Changing a nanobody against a ubiquitin-like domain

The target is a ubiquitin-like domain-containing protein from Saccharomycetales, the budding yeasts. Its site combines exposed strands with neighbouring helical and loop residues.

Target sequence: MSEQPKEPKPETEHINIKVTDSSTDVFFKIKKTTQLKKVMDAFCKRTGKDHSALRFLYDGERIRDTDTPASLDIGDNDVIEAHTEQIGGALIY

The binder is a 123-residue nanobody, numbered sequentially along its chain.

Starting sequence: QVKLEESGGGSVQAGGSLRLSCAASGHISGYYDMGWFRQVPGKEREGVARINSGDGSTWYADSVRDRFTISQDNAKNTVYLQMNSLKLEDTAIYYCTLMSWSKDDVTEARIVWGQGTQVTVSS

Modelled complex:
């Protein structure tokens, strides 16, 4: 007869995520099953930026609209970075 | 209007311990957690620890896991950060925070920041 392991410790349904574009930090509480499109839309509305002008990264990988904290294994207090979309050409300083 | 008051900062030798306290006053509505961020001058603030007011679940940054313990009083208006085995790199200004939100699927958290308390670890 097999023994069942103990249940893992309790989890909250919401996690805290910081979204930042290096000048603005916004903290969101989000359920692990909610599509991150909602977070990205809320950040854009809050900062006055266009969705098409930004890409959002978690751990260096681009977030898709249908991703969730659960599907990307995003942990509590993790960071999402918003970066300006690069349009071709070089920047000269 | 919520106000946070930190105490317990100070100087200690490496390997020593300190206990920070943060008392919240004023009316808090909705769901909330309390926690700590820290900032070394010239660097961005980083999260240290948080505790959820409802279920008592905790979170710790990897750099402090197993050395720091966050706890809350039964009244849920005061949180404590027990800092053990302190290292030189723990030197920073420590800020208490209270984050509140609604039960919607996504909510921008409202954040209240304390004034900060200095922690200095010396060899």
């Amino acid at each position: 007869m097999s023994e069942q392991p103990k249940e893992p410790k309790p989890e909250t349904e919401h996690i805290n995520i910081k979204v930042t574009d290096s000048s603005t930090d916004v903290f969101f509480k989000i359920k692990k099953t909610t599509q991150l499109k909602k977070v990205m839309d809320a950040f854009c509305k809050r900062t006055g930026k266009d969705h098409s002008a930004l890409r959002f990264l978690y751990d260096g990988e681009r977030i898709r609209d249908t991703d969730t904290p659960a599907s990307l294994d995003i942990g509590d207090n993790d960071v999402i970075e918003a970066h300006t979309e690069q349009i071709g050409g070089a920047l000269i300083y | 209007q919520v106000k946070l008051e930190e105490s317990g900062g100070g100087s200690v030798q490496a390997g020593g311990s300190l206990r920070l306290s943060c008392a919240a006053s004023g009316h808090i509505s909705g769901y909330y957690d309390m926690g700590w961020f820290r900032q070394v001058p010239g660097k961005e603030r980083e999260g240290v620890a948080r505790i959820n007011s409802g279920d008592g679940s905790t979170w710790y940054a990897d750099s402090v896991r197993d050395r720091f313990t966050i706890s809350q009083d039964n009244a849920k208006n005061t949180v404590y950060l027990q800092m053990n085995s302190l290292k030189l790199e723990d030197t920073a200004i420590y800020y208490c925070t209270l984050m509140s939100w609604s039960k919607d699927d996504v909510t921008e958290a409202r954040i209240v920041w304390g004034q900060g308390t200095q922690v200095t670890v010396s060899s």

The binder's third recognition loop, CDR3, hydrogen-bonds backbone to backbone with the target's Phe27, Lys29 and Lys31, and reaches helical Lys38, Val39 and Arg46. CDR2 meets the target's loop at Asp76 and Asn77. All structures and outcomes here come from computation, with nothing measured by experiment. Each step changes the best design so far, the incumbent, and is compared with it.

Step 1. How would you describe the impact of Trp59Tyr + Trp101Asp + Ala109Met on binding? Prediction: negative, most likely. In the incumbent, Trp59 of CDR2 rests against the target's Asp76 and Asn77, while Trp101 and Ala109 of CDR3 meet its Lys29 and Phe27. The variant cannot be placed reliably on the target, so its contacts are unknown and no single change can be blamed.

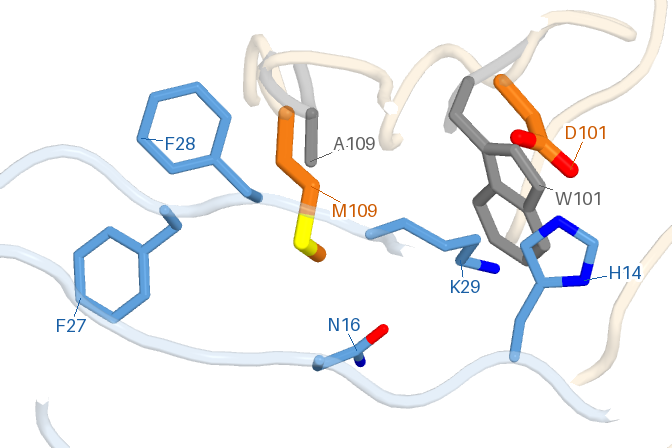
Ala109Met and Trp101Asp near the target's Phe27 and Lys29, with old side chains gray, new ones orange and target residues blue. Throughout, dashed lines are the polar contacts of just the one model drawn; the text counts only contacts that most of the models share.

Step 2. Does Ile111Val favour binding or disfavour it? Prediction: neither, it seems. Both CDR3 side chains lean on the target's Phe27, although the binder's Arg50 loses touch with the target's Asn16. A slightly smaller hydrophobic group apparently serves as well, and Ile111 stays.

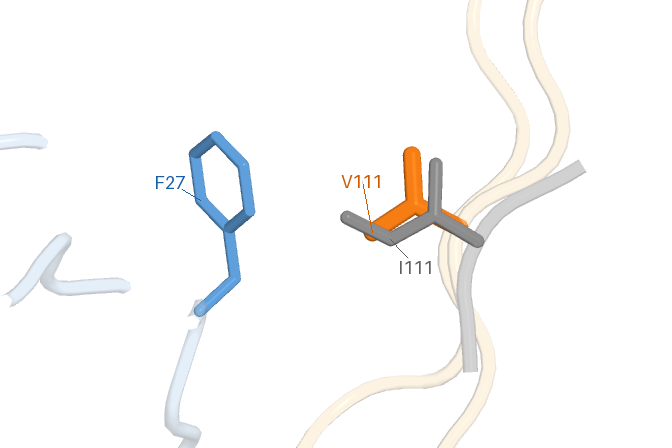
Ile111Val beside the target's Phe27.

Step 3. Does the Ala109Ile variant outperform the incumbent at binding? Prediction: yes, by a wide margin. Alanine at this CDR3 position touches only the target's Phe27. Isoleucine keeps the backbone hydrogen bond there and spreads across Asn16, Phe27, Phe28 and Lys29, while the binder's Met99 gives up its Phe27 contact. The branched side chain probably fills space that alanine leaves empty, and its shape suits a strand. This becomes the incumbent.

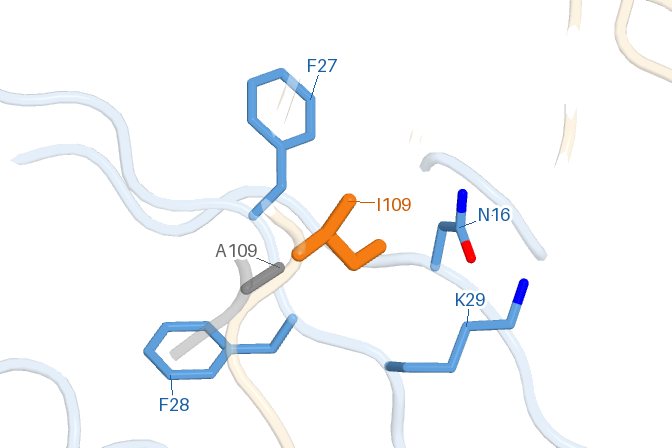
Ala109Ile among the target's Asn16, Phe27, Phe28 and Lys29.

Step 4. If the binder carried Glu108Leu, would its binding get stronger? Prediction: no, it would weaken greatly. Glu108 in CDR3 lies against the target's Val26, Phe28 and Arg46, forming a salt bridge with the arginine. Leucine still touches Phe28 and Arg46 but cannot pair with the charge. Backbone hydrogen bonds from the binder's Asp104 and Asp105 to the target's His14 and Lys31 also vanish, suggesting that the glutamate steadies the loop. Glu108 stays.

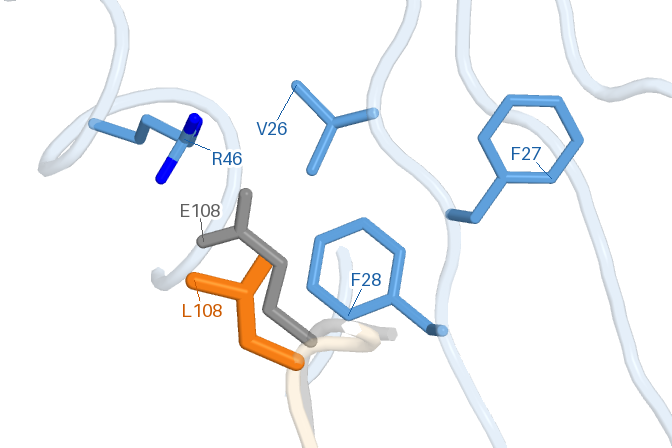
Glu108Leu with the target's Val26, Phe27, Phe28 and Arg46.

Step 5. Is Asp33Trp + Asp105Met + Thr107Met a good idea or a bad one for binding? Prediction: a bad one, with affinity dropping sharply. Asp33 in CDR1 forms a salt bridge with the target's Lys29, and Asp105 and Thr107 in CDR3 bond to the backbone of its Lys31 and Lys29. No trustworthy arrangement emerges for the variant. Removing acids from a lysine-rich surface may hurt, as may the added bulk, but the causes cannot be separated.

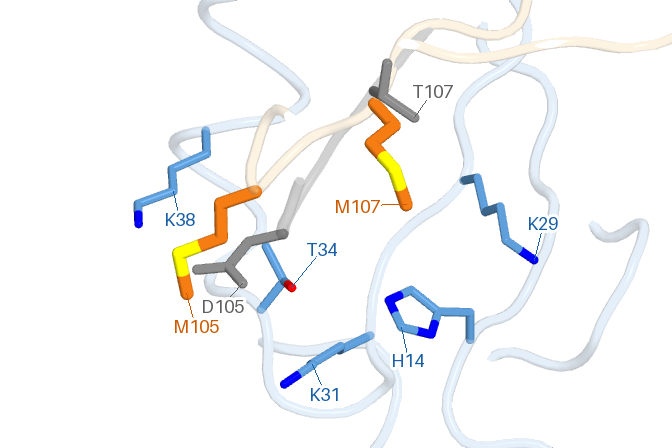
Asp105Met and Thr107Met near the target's Lys29, Lys31, Thr34 and Lys38.

Step 6. What happens to binding when the binder carries Arg50Gly? Prediction: it probably deteriorates severely. Although close to the target's positive Lys29, this CDR2 arginine touches Asn16, pairs with Asp76 and hydrogen-bonds to Asn77. With glycine, the binder settles differently and position 50 only grazes the target's Pro5. The binder's Asp33, Phe37 and Glu44 lose their respective target partners, Lys29, Phe27 and Lys18. Arg50 appears to fix the binder's orientation, and it stays.

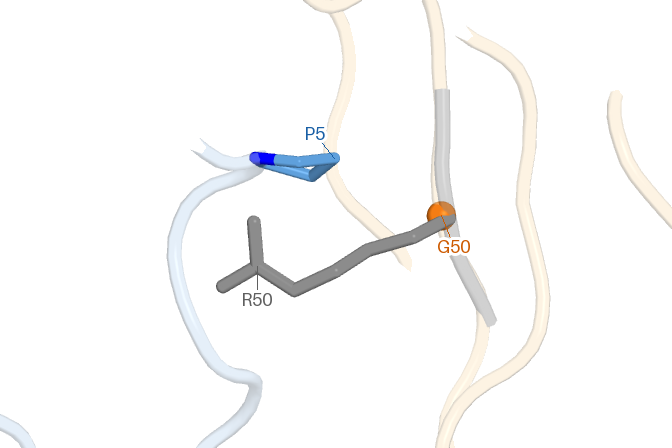
Arg50Gly with the target's Pro5, the old binder laid onto the new pose.

Step 7. How would you describe the impact of Asp55Gln on binding? Prediction: negligible, most likely. This CDR2 aspartate has no lasting partner on the target, and glutamine merely brushes the target's Pro8. The position seems too peripheral for this swap to matter, so the incumbent stands.

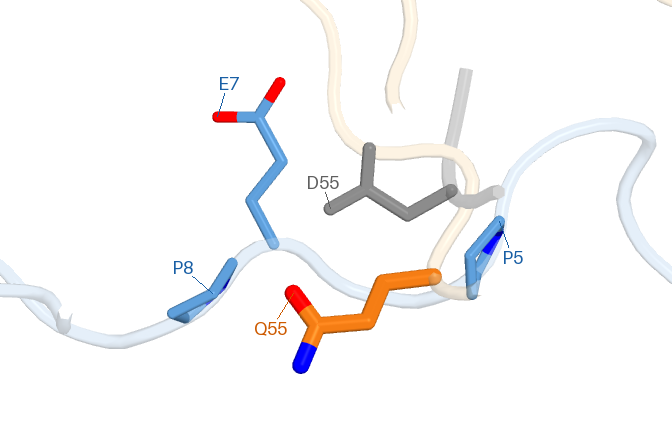
Asp55Gln near the target's Pro5, Glu7 and Pro8.

Step 8. Does Tyr31Phe + Asp33Gly + Arg50Tyr favour binding or disfavour it? Prediction: it strongly disfavours it. Tyr31 in CDR1 has no regular target contact, but Asp33 and Arg50 supply salt bridges to the target's Lys29 and Asp76. Neither replacement carries a charge, and the variant's placement is too uncertain to read. Losing Arg50 could be enough, given step 6, though this combination cannot establish that.

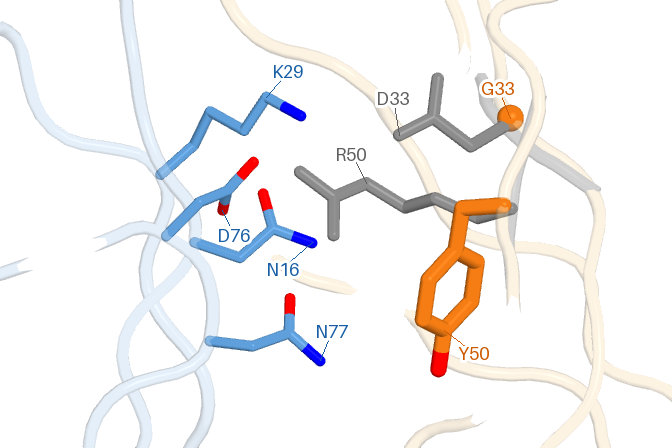
Arg50Tyr and Asp33Gly near the target's Asn16, Lys29, Asp76 and Asn77, the variant laid onto the earlier design's pose.

Step 9. Does the Trp101Tyr variant outperform the incumbent at binding? Prediction: yes, it does. Both CDR3 rings lie against the target's Lys29, a sensible pairing because an aromatic face can cover lysine's hydrocarbon stem and attract its charge. The smaller ring may fit more comfortably, but the contacts do not explain the gain. Tyr101 joins the incumbent.

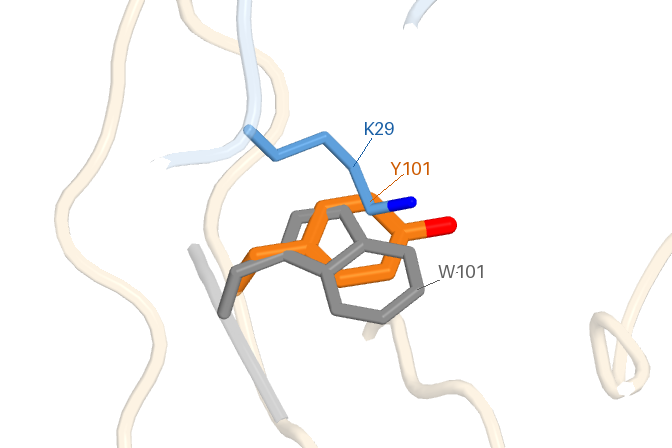
Trp101Tyr beside the target's Lys29.

Step 10. If the binder carried Trp59Leu, would its binding get stronger? Prediction: no, it would become much weaker. The CDR2 tryptophan covers the target's Asp76 and Asn77 and hydrogen-bonds to the Asp76 backbone. Leucine retains only a nonbonded contact with Asp76, and the binder's Arg50 slips off the target's Asn16. This polar loop seems to need more than hydrophobicity, probably a broad ring with a hydrogen-bond donor. Trp59 stays.

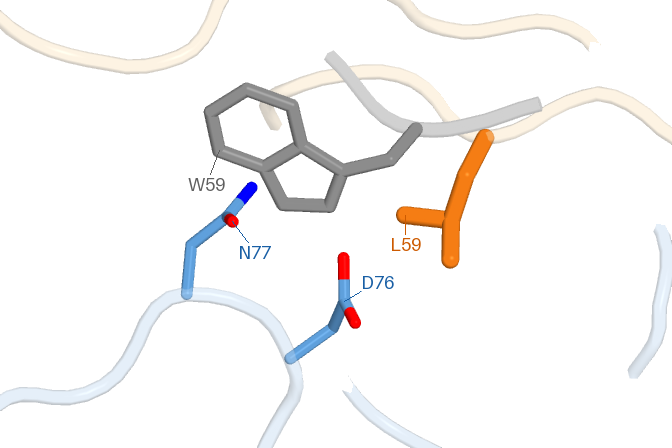
Trp59Leu beside the target's Asp76 and Asn77.

Step 11. Is Asp104Ser a good idea or a bad one for binding? Prediction: neither, really, as binding holds steady. The CDR3 aspartate just skims the target's His14, whereas serine makes a backbone hydrogen bond to it. Meanwhile, the binder's Asp105 loses its salt bridge with the target's Lys31. These effects may cancel or may both be minor, and Asp104 remains.

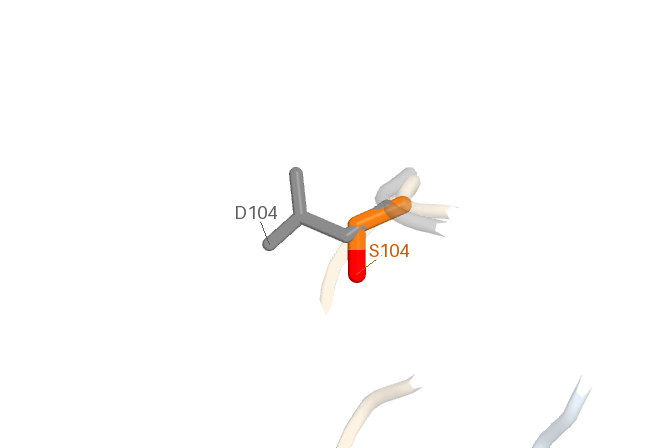
Asp104Ser, with no target residue close enough to draw.

Step 12. What happens to binding when the binder carries Gly30Ser + Lys103Pro + Arg110Lys? Prediction: it probably improves. Position 30 lies in CDR1 and the others in CDR3, and none holds a consistent target contact before or after. The binder's framework Glu44 is no longer near the target's like-charged Asp25, and serine or proline could stiffen a loop. Those explanations are speculative, and no one change can take the credit. All three enter the incumbent.

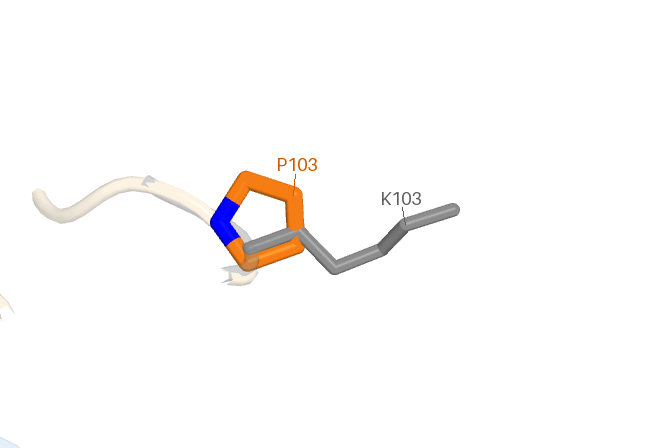
Lys103Pro, with no target residue near enough to be shown.

Step 13. How would you describe the impact of Asp33Glu on binding? Prediction: most likely negligible. The longer CDR1 acid preserves the salt bridge with the target's Lys29 and adds a hydrogen bond to its Asn16. Charge apparently matters more than reach here, and an extra bond need not bring a gain. Asp33 stays.

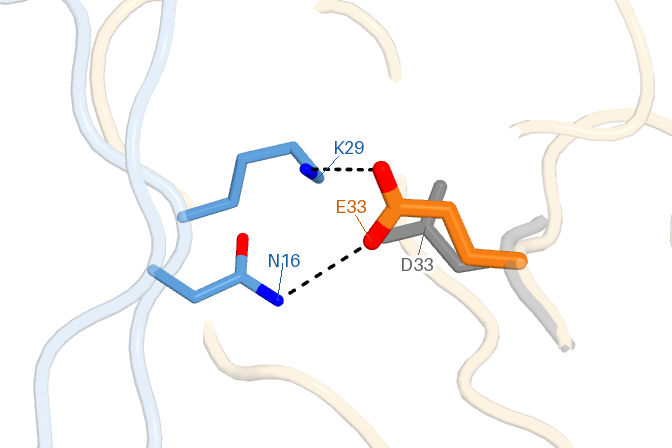
Asp33Glu with the target's Asn16 and Lys29.

Step 14. Does Met99Tyr favour binding or disfavour it? Prediction: it disfavours it heavily. Met99 in CDR3 makes only glancing contact with the target's Asn16, while tyrosine presses against it. More contact does not explain a loss, though a rigid ring may crowd a spot where flexible methionine fits. Met99 is kept.

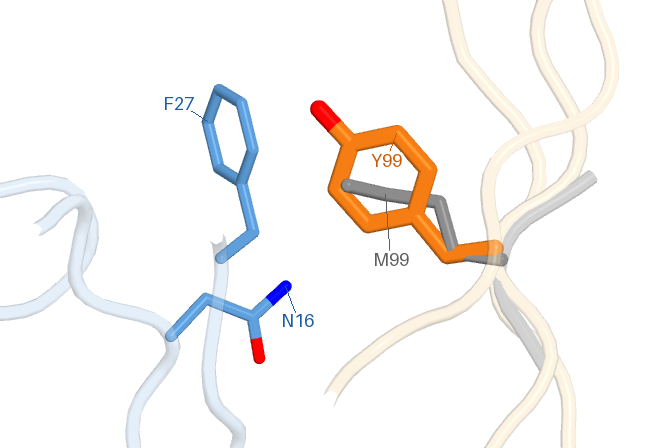
Met99Tyr near the target's Asn16 and Phe27.

Step 15. Does the Tyr101Arg variant outperform the incumbent at binding? Prediction: no, it falls far short. Tyrosine rests on the target's Lys29, and with arginine the complex has no dependable arrangement. Replacing an aromatic face with a positive charge beside that lysine is plausibly repulsive, though no new contact can confirm it. Tyr101 stays.

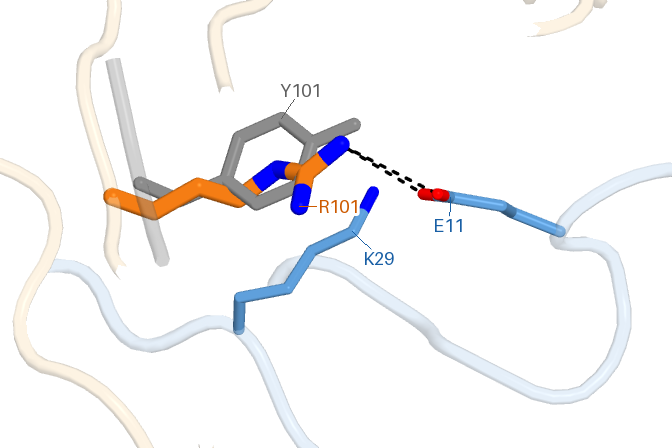
Tyr101Arg near the target's Glu11 and Lys29.

Step 16. If the binder carried Asp105His, would its binding get stronger? Prediction: no, it would weaken instead. Both CDR3 residues bond to the backbone of the target's Lys31, but histidine leans on that lysine and gives up aspartate's contact with Thr34. The incumbent shows no salt bridge here, yet an acid may still suit the surroundings of the target's Lys31 and Lys38. Asp105 remains.

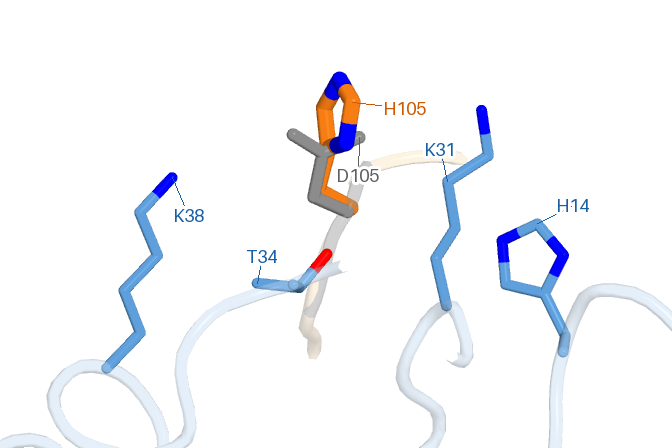
Asp105His with the target's His14, Lys31, Thr34 and Lys38.

Step 17. Is Ile109Ala a good idea or a bad one for binding? Prediction: a bad one, and affinity falls steeply. Alanine keeps its backbone bond and contact with the target's Phe27 but no longer reaches Asn16, Phe28 or Lys29. The binder moves, Asp104 loses its bond to the target's His14, and Asp105 lets go of the target's Lys31 and Thr34. This mirrors step 3 and suggests that isoleucine helps seat the whole CDR3 loop. Ile109 stays.

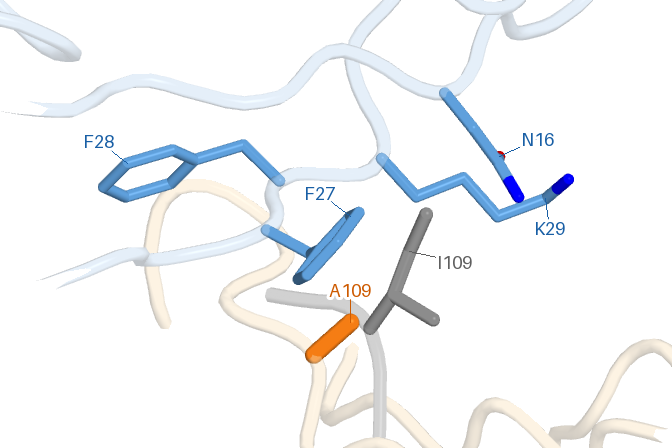
Ile109Ala among the target's Asn16, Phe27, Phe28 and Lys29.

The best design is the incumbent from step 12, carrying Gly30Ser + Trp101Tyr + Lys103Pro + Ala109Ile + Arg110Lys. It is predicted to bind far better than the starting nanobody, and its interface is modelled with confidence.

Final sequence: QVKLEESGGGSVQAGGSLRLSCAASGHISSYYDMGWFRQVPGKEREGVARINSGDGSTWYADSVRDRFTISQDNAKNTVYLQMNSLKLEDTAIYYCTLMSYSPDDVTEIKIVWGQGTQVTVSS

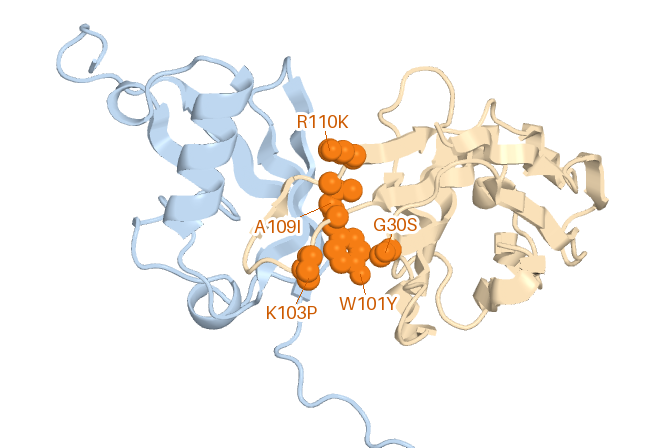
The whole final complex, with the target pale blue, the binder pale orange and side chains that differ from the start as orange spheres.

What, then, does this target want? The predictions favour a CDR3 that pairs with the target's backbone at Phe27, Lys29 and Lys31, with a branched hydrophobic Ile109 covering the strand surface. They favour an aromatic residue at binder position 101 against the target's Lys29, tyrosine over tryptophan. The binder's Phe37 and Ile111 also cover the target's Phe27, and its Val106 meets Ile30, Lys38 and Val39, though of these only position 111 is varied, and it accepts valine.

Around this core, the predictions favour matched polar groups: Glu108 against the target's Arg46, Arg50 and Trp59 against its Asp76 and Asn77, either acid at position 33 against its Lys29, and aspartate over histidine at 105. Binder positions 55 and 104 tolerate the polar swaps tried. The predictions advise against shrinking Ile109 to alanine, stripping the charge from Arg50 or Glu108, trading Trp59 for leucine, putting tyrosine at 99, or placing arginine at 101 beside the target's lysine.